# Side-chain replacements in a nanobody designed against signal peptidase I

Signal peptidase I cleaves signal peptides from exported proteins. The site addressed here combines a largely hydrophobic helical surface with neighbouring loops rich in proline and charged residues.

Target sequence: MKNCLKTWTAMLAGAAALFAPTVLETTPLYVWNASDSVPIGLYRLRSADNLFVTELVAVQPPEPLAIFLDLNGYLPAGVPLLKRVLALPGQTVCRSGLTVSVDAIEMGEARDRDGRGRPLPKWQGCRVVGEGEFFVMNWQSVNSLDGRYFGFLPTSAVIGRAFPVWTWED

Starting nanobody (VHH): QVQLVESGGGLVQPGGSLRLSCAASGFTFSEVDMNWYRQVPGQGLEWVTSIDDDGDIYYADSVKGRFTVSRDNPKSTVSLQMNSLKPEDTGVYYCMALGVGAGFWYHWGQGTQVTVSS

Modelled complex:
Amino acid sequence: MKNCLKTWTAMLAGAAALFAPTVLETTPLYVWNASDSVPIGLYRLRSADNLFVTELVAVQPPEPLAIFLDLNGYLPAGVPLLKRVLALPGQTVCRSGLTVSVDAIEMGEARDRDGRGRPLPKWQGCRVVGEGEFFVMNWQSVNSLDGRYFGFLPTSAVIGRAFPVWTWED
Amino acid sequence: QVQLVESGGGLVQPGGSLRLSCAASGFTFSEVDMNWYRQVPGQGLEWVTSIDDDGDIYYADSVKGRFTVSRDNPKSTVSLQMNSLKPEDTGVYYCMALGVGAGFWYHWGQGTQVTVSS
């Protein structure tokens, strides 16, 4: 009799754990950032209803971009990008040569090659951010692979707003 | 509809030459970066060379000096001249178009087999 309740509780807990993913919509609560484009460390994700410029977001790259990043060893498939929002609908993003600007303010420069001498994707000209899309750039990092190379992202690709929990600064 | 069709593959002896061609349609060719990749047996896909929309050319170290890429924008073709071929150049060669428009996009061709063997 004594172990009957413990066995029942263990069975119910096990059953609940098996069914929880099928009933609950699970989103990552935490992500680890190993890249140096933002501080390395652990970040908590929260829902991102209204984006604002400068915030850090976790983005699931759309399939063409995700495959390109994985194939070239930039980011394994299934790993989210951690990037800062730099432009939202109504703002104008330009690239002239290597220089990227938002609303006529120079934000930084792209590189033409990666660390292995391979060409990075490029675009030229100006475009206004449309509804349902946004532009990301970690402007404090010259090595961040972000919108200066792959252009705009759909807002539907955002999986959460990222907050540092424990990060290591240089 | 975007199409990329590679041609010119075949069997060649070490030290020989081949010229690959990629015919493109369904997009504005002059505005797109063109790339060659290869699938070498026992290895993953390997970048070989690129030629961007401005005509700037990039080579992997393993092919530099032996391979020459070119593009003909009026004919919407990119070509790869491969000289001094080695057995390690054996593989399936893919043409790839890459662009950034309303979003990031790319298209692959079907590939053409290159075999370097005695």
């Amino acid at each position: 009799m004594k172990n009957c309740l413990k066995t029942w509780t263990a069975m119910l807990a096990g059953a609940a754990a098996l069914f929880a993913p099928t009933v609950l919509e699970t989103t990552p609560l935490y992500v680890w950032n190993a890249s140096d484009s933002v501080p390395i460390g652990l970040y908590r994700l929260r829902s991102a209803d209204n984006l604002f410029v400068t915030e850090l977001v976790a983005v699931q790259p759309p399939e063409p971009l995700a495959i390109f990043l994985d194939l070239n060893g930039y980011l394994p498939a299934g790993v989210p990008l951690l990037k800062r929002v730099l432009a939202l609908p109504g703002q104008t993003v330009c690239r002239s040569g290597l220089t990227v600007s938002v609303d006529a303010i120079e934000m930084g420069e792209a590189r033409d090659r990666d660390g292995r001498g391979r060409p990075l994707p490029k675009w030229q000209g100006c475009r206004v951010v449309g509804e349902g899309e946004f532009f990301v750039m970690n402007w404090q990092s010259v090595n961040s692979l972000d919108g200066r190379y792959f252009g705009f992202l759909p807002t539907s690709a955002v999986i959460g707003r990222a907050f540092p929990v424990w990060t290591w600064e240089d | 509809q975007v199409q990329l069709v590679e041609s010119g593959g075949g069997l060649v002896q070490p030290g020989g030459s081949l010229r690959l061609s990629c015919a493109a349609s369904g997009f504005t060719f002059s505005e797109v970066d063109m790339n060659w990749y290869r699938q070498v047996p026992g290895q993953g896909l390997e970048w070989v060379t690129s030629i961007d929309d401005d005509g700037d050319i990039y080579y992997a170290d393993s092919v530099k000096g032996r391979f020459t890429v070119s593009r003909d924008n009026p004919k919407s073709t990119v070509s790869l001249q491969m000289n001094s071929l080695k057995p390690e150049d054996t593989g399936v060669y893919y043409c790839m178009a890459l662009g950034v428009g309303a979003g990031f996009w790319y298209h692959w061709g079907q590939g053409t087999q290159v075999t370097v063997s005695s």

All structures and binding outcomes below are computational predictions, not measurements. Numbering runs sequentially along each chain and follows no antibody scheme. Each mutant is made from, and compared with, the working design, meaning the best design up to that point.

## 1. p.Asp53Glu

Incorporating p.Asp53Glu is predicted to leave affinity about the same. In the binder's CDR2, Asp53 forms a salt bridge with target Lys122, whereas the longer glutamate only grazes that lysine. The bridge therefore seems to contribute little, and Asp53 stays.

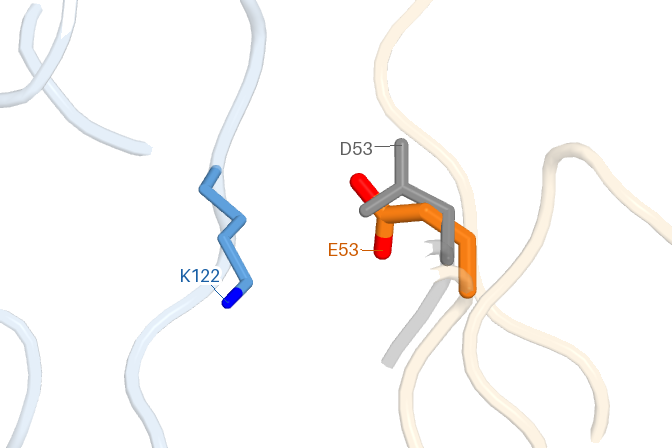
Close-up of p.Asp53Glu with target Lys122, showing the old side chain in gray, the new one in orange and the target in blue. In every panel, a dashed line is a polar contact in that particular model; the text counts only contacts that most of the models share.

## 2. p.Tyr106Arg

Assessed for target binding, the p.Tyr106Arg mutant is predicted to bind less strongly than the working design. Tyr106 of CDR3 rests against target Pro64 and Ile67. Arginine cannot be placed reliably, so a mismatch between its charge and this nonpolar patch is only an inference. The replacement is dropped.

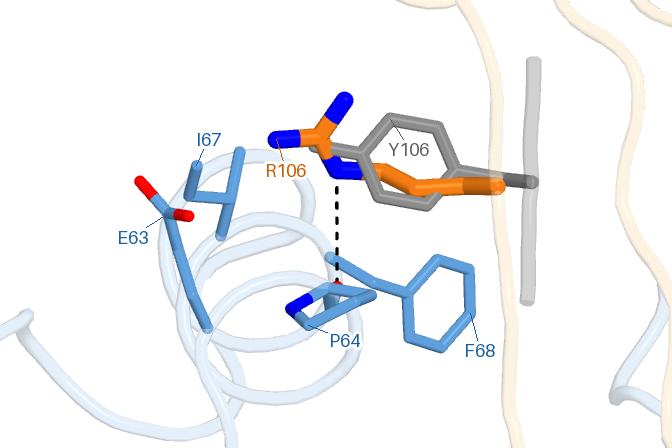
The p.Tyr106Arg replacement beside target Glu63, Pro64, Ile67 and Phe68.

## 3. p.Asp54Gly

With p.Asp54Gly in place, the modelled binder appears to match the working design. Asp54 of CDR2 also pairs with target Lys122, while glycine makes no lasting contact. The cost of stripping water from charged groups may offset what this salt bridge offers. Asp54 is retained.

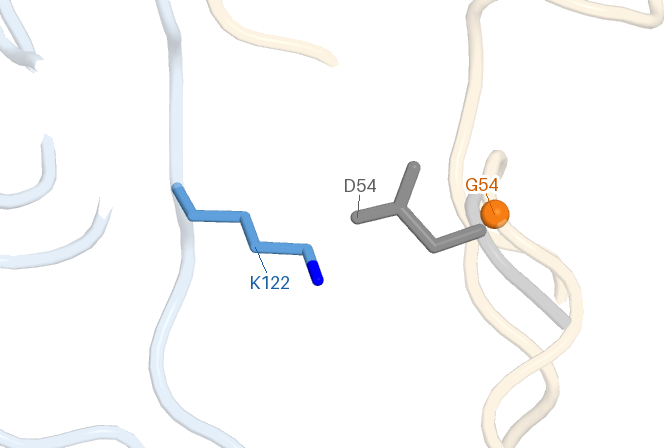
The p.Asp54Gly replacement beside target Lys122.

## 4. p.Phe104Tyr

Should p.Phe104Tyr be adopted, the target is expected to be held far more weakly. Phe104 of CDR3 sits among target Pro64, Leu65, Phe68, Pro121 and Phe150. Tyrosine has no dependable modelled position, but its added hydroxyl plausibly crowds this hydrophobic pocket or is buried without a partner. Phenylalanine stays.

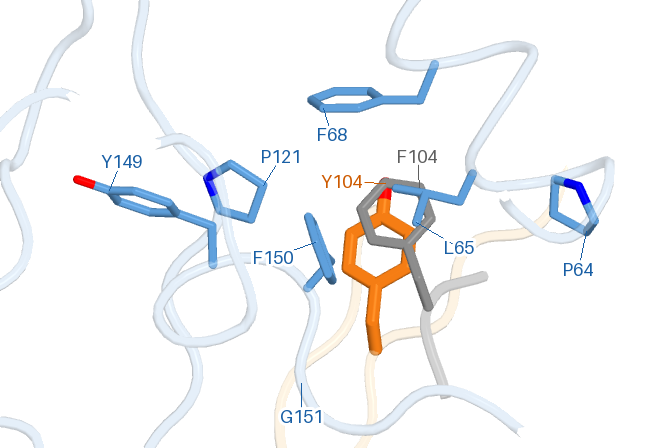
The p.Phe104Tyr replacement among target Pro64, Leu65, Phe68, Pro121 and Phe150.

## 5. p.Tyr58Glu

The p.Tyr58Glu mutant's computed affinity for the target decreases. Tyr58 of CDR2 lies against target Arg113 and Pro119, and the placement of glutamate is uncertain. An acid might seem suited to the arginine, but charge apparently does not substitute for the ring's broad packing surface. The mutant is set aside.

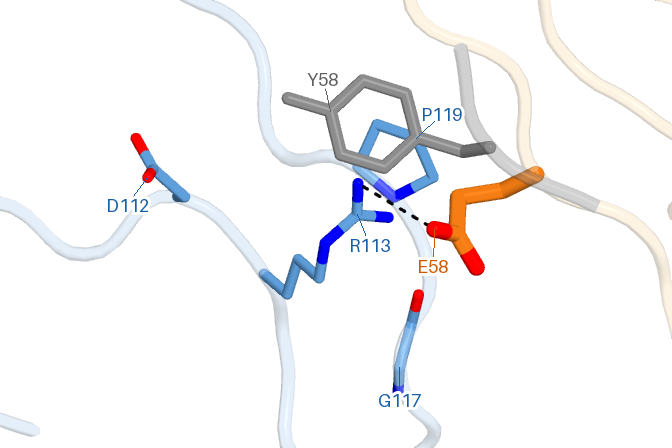
The p.Tyr58Glu replacement with target Asp112, Arg113, Gly117 and Pro119.

## 6. p.Tyr58Ile

Introducing p.Tyr58Ile into the binder lowers its predicted affinity. Isoleucine likewise yields no trustworthy geometry where tyrosine meets target Arg113 and Pro119. Since both an acidic and a branched aliphatic residue fall short, the flat ring or its hydroxyl probably matters, and Tyr58 is kept.

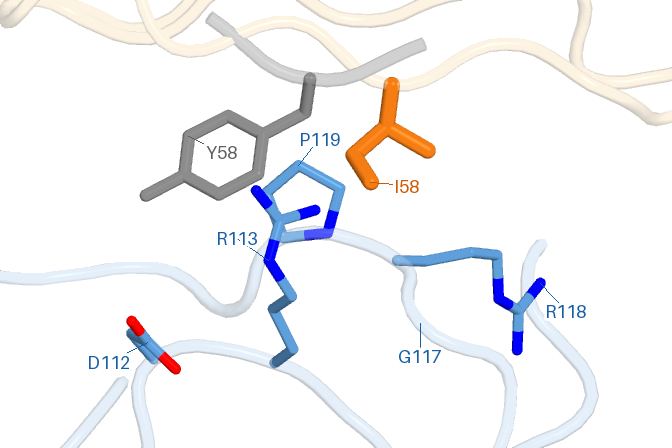
The p.Tyr58Ile replacement with target Asp112, Arg113, Arg118 and Pro119.

## 7. p.Asp52Leu

Incorporating p.Asp52Leu is not expected to alter affinity appreciably. Asp52 of CDR2 lies along target Lys122 and forms a salt bridge with it; leucine leans on target Pro119 instead. Nonpolar packing may compensate for the lost ion pair. The working design is unchanged.

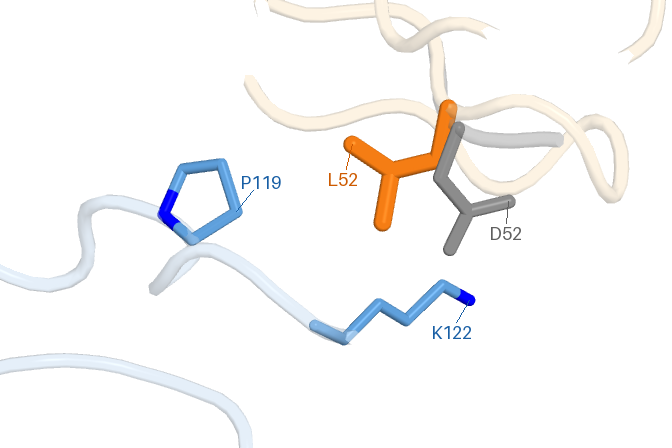
The p.Asp52Leu replacement with target Pro119 and Lys122.

## 8. p.Ile57Leu

When its binding is computed, the p.Ile57Leu mutant binds more strongly than the working design. At this CDR2 position, isoleucine and leucine alike only brush target Arg113, so the contacts do not explain the gain. Leu57 is carried forward.

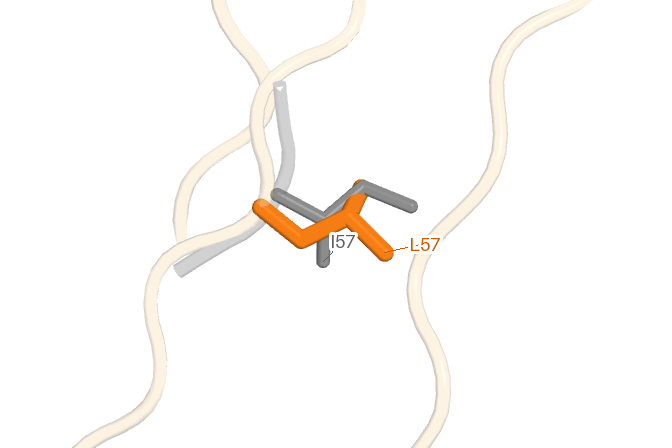
The p.Ile57Leu replacement, with no target residue near enough to be drawn.

## 9. p.Asp53Asn and p.Phe104Ile

With p.Asp53Asn and p.Phe104Ile in place, the binder is predicted to roughly equal the working design. Asn53 gives up the salt bridge to target Lys122. Ile104 still meets target Leu65, Phe68 and Pro121 but no longer Pro64 or Phe150, while binder Ala102 gains a main-chain hydrogen bond with target Phe152.

The pocket seems to tolerate a smaller hydrophobic residue, although the new bond may mask a loss. Neither replacement is kept.

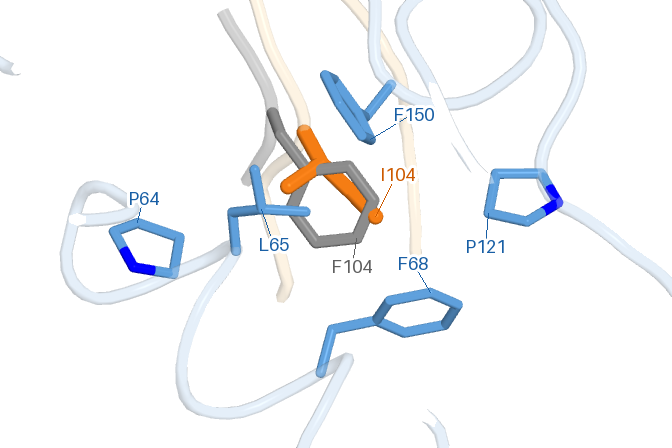
The p.Phe104Ile replacement among target Pro64, Leu65, Phe68, Pro121 and Phe150.

## 10. p.Asp52Ala and p.Val100Ile

Should p.Asp52Ala and p.Val100Ile be adopted, the target is predicted to be held more weakly. Ala52 scarcely reaches target Lys122, and the salt bridges from binder positions 52 and 53 both disappear. In CDR3, Ile100 keeps valine's contacts with target Trp123 and Phe150 and adds Pro121.

The cost could come from losing these bridges together or from extra bulk at position 100; the pair does not distinguish them. Both are discarded.

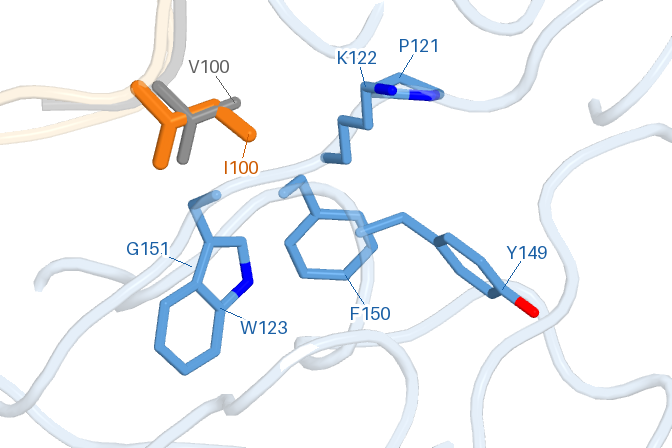
The p.Val100Ile replacement with target Pro121, Lys122, Trp123 and Phe150.

## 11. p.Tyr106Met

The p.Tyr106Met mutant's predicted affinity for the target increases greatly. Met106 preserves the packing against target Pro64 and Ile67 and also reaches Phe68, while binder Phe104 gains a main-chain hydrogen bond with target Phe150. A flexible, nonpolar side chain probably fits this helical surface better than tyrosine or arginine and lets CDR3 settle. Met106 joins Leu57 in the working design.

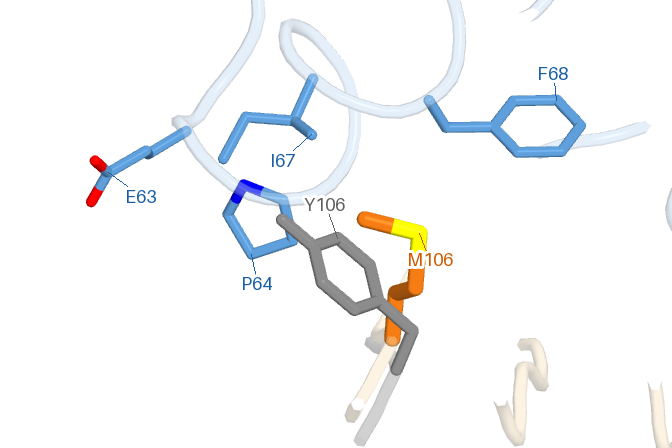
The p.Tyr106Met replacement beside target Glu63, Pro64, Ile67 and Phe68.

## 12. p.Val32Ala and p.Asp52Arg

Introducing p.Val32Ala and p.Asp52Arg into the binder raises its modelled affinity. Position 32, in CDR1, has no persistent target contact before or after. Arg52 exchanges the salt bridge with target Lys122 for one with Asp112 and hydrogen-bonds to the target backbone at Asp112 and Leu120. It still lies against Lys122 despite their like charges. Binder Tyr58 also gains packing and a hydrogen bond with target Asp112.

The contacts suggest that arginine's reach helps, but neither replacement is tested alone. Both are carried forward.

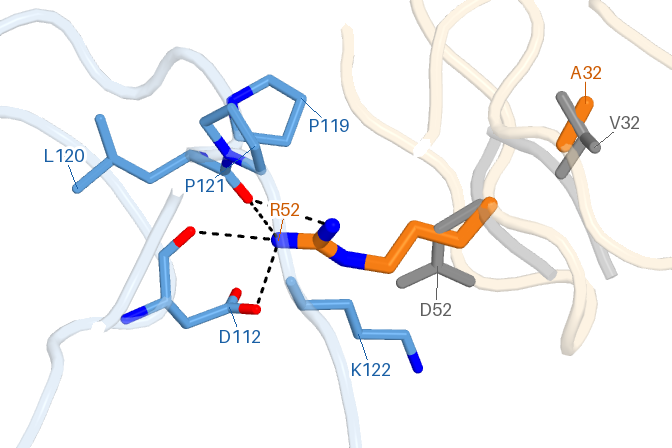
The p.Asp52Arg and p.Val32Ala replacements, with target Asp112, Pro119, Leu120 and Lys122.

## 13. p.Asp54Gly

Incorporating p.Asp54Gly, now alongside Arg52, is predicted to have little effect on affinity. Glycine again removes the salt bridge to target Lys122 and offers no stable contact in return. That bridge appears dispensable in both backgrounds, and the working design stands.

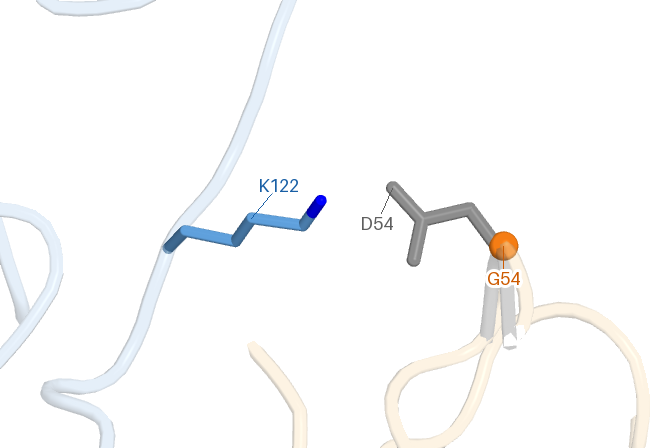
Close-up of p.Asp54Gly with target Lys122.

## 14. p.Leu98Lys

Evaluated against the target, the p.Leu98Lys mutant is predicted to bind far less strongly than the working design. Leu98 of CDR3 touches target Phe68 and Pro121, whereas lysine keeps only Phe68. Placing a charge in these hydrophobic surroundings is the likely penalty. Leu98 stays.

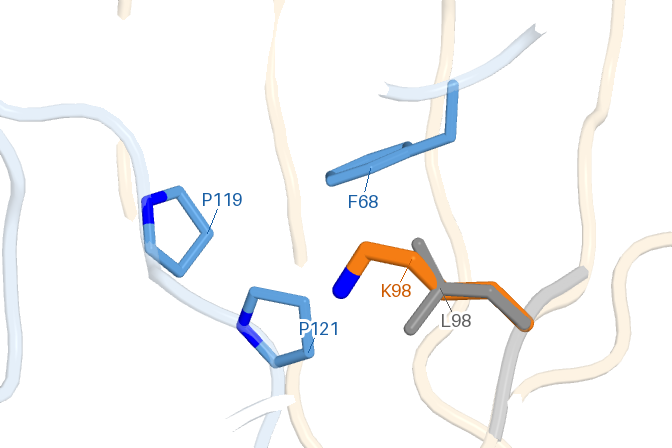
The p.Leu98Lys replacement with target Phe68, Pro119 and Pro121.

## 15. p.Leu57Phe

With p.Leu57Phe in place, the binder appears level with the working design in computed affinity. Leucine's glancing contact with target Arg113 is lost, and the ring finds no consistent partner on the target. Added bulk seems to offer nothing here, so Leu57 remains.

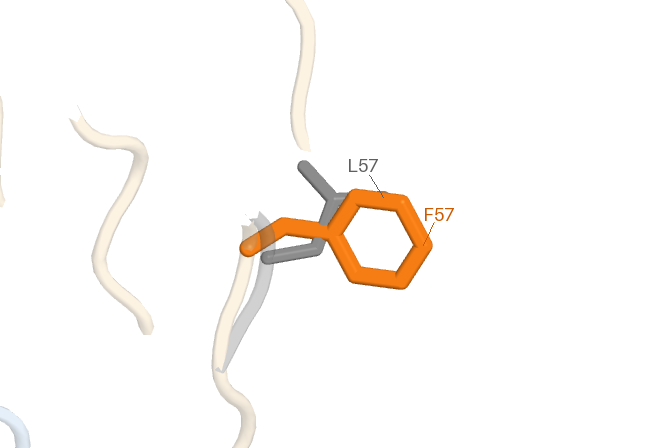
The p.Leu57Phe replacement, with no target residue close enough to be shown.

## 16. p.Asp54Gln and p.Leu98Val

Should p.Asp54Gln and p.Leu98Val be adopted, the target is expected to be held about as tightly. Gln54 loses the salt bridge and only skims target Lys122, and Val98 retains target Phe68 but not Pro121. Elsewhere, binder Arg52 gains packing against target Pro119, and the backbone of binder Gly101 hydrogen-bonds to target Arg127.

These gains may offset the losses. Because valine and lysine both forfeit Pro121, charge is the likelier reason that Lys98 fares so poorly. Neither replacement is adopted.

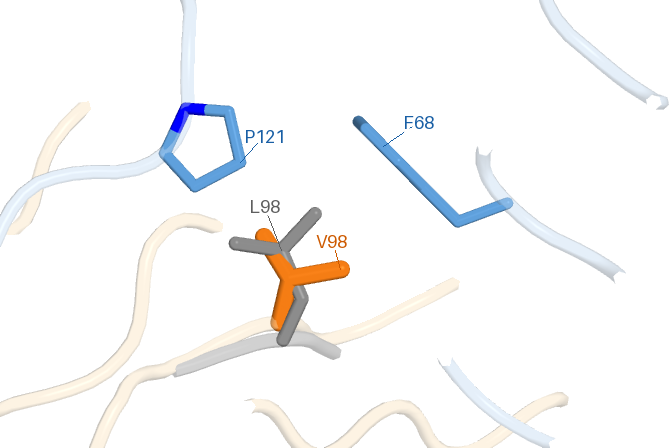
The p.Leu98Val replacement with target Phe68 and Pro121.

## 17. p.Val100Tyr and p.Met106Phe

For the mutant combining p.Val100Tyr and p.Met106Phe, predicted affinity decreases sharply. Tyr100 keeps target Trp123, leaves Phe150, and meets Pro121 and Lys122, hydrogen-bonding to the lysine's backbone. Phe106 touches the same target residues as methionine. Binder Trp47 gains contact with target Gly117, but framework Tyr37 and Leu45 lose target Leu71, and the working design's main-chain bond from Ala102 to target Phe152 breaks.

The larger rings may shift the whole binder, though the loss cannot be assigned to either alone. Both are rejected.

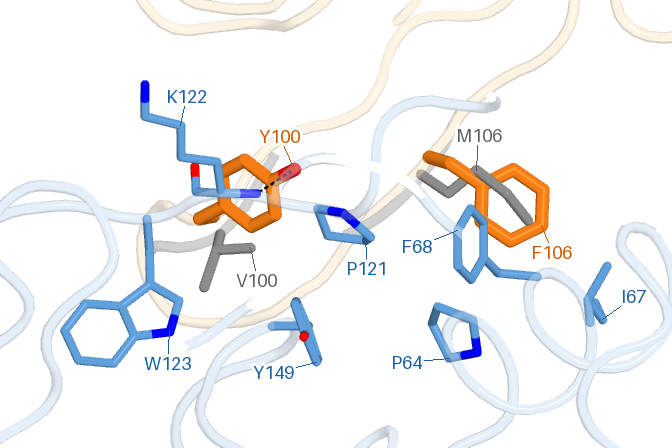
The p.Val100Tyr and p.Met106Phe replacements with target Pro64, Ile67, Phe68, Pro121, Lys122 and Trp123.

## The resulting design and the target's preferences

The best design overall is mutant 12, which carries p.Val32Ala, p.Asp52Arg, p.Ile57Leu and p.Tyr106Met. It is predicted to bind far more strongly than the starting nanobody, through a confidently modelled interface.

Final sequence: QVQLVESGGGLVQPGGSLRLSCAASGFTFSEADMNWYRQVPGQGLEWVTSIRDDGDLYYADSVKGRFTVSRDNPKSTVSLQMNSLKPEDTGVYYCMALGVGAGFWMHWGQGTQVTVSS

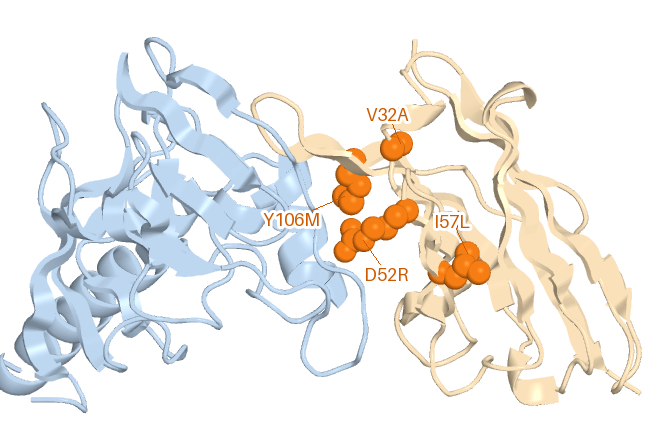
The whole final complex, with the target in pale blue, the binder in pale orange and side chains that differ from the start as orange spheres.

The predictions favor a nonpolar, closely fitting CDR3. Binder Phe104 fills the pocket around target Phe68, Pro121 and Phe150, Leu98 and Val100 extend the packing, and flexible Met106 covers target Pro64, Ile67 and Phe68. Main-chain bonds to target Phe150 and Phe152 accompany this fit. The framework, never varied here, adds Tyr37, Leu45 and Trp108 around target Leu71, and Trp47 against target Arg118 and Pro119.

In CDR2, the predictions favor tyrosine at 58, leucine at 57 for reasons the contacts do not reveal, and an arginine at 52 that reaches target Asp112, assessed only together with Ala32. Individual salt bridges to target Lys122 appear optional. The changes to avoid are a positive charge at binder position 98 or 106, a ring hydroxyl at 104, loss of Tyr58, Ala52 combined with Ile100, and aromatic residues at 100 and 106 together.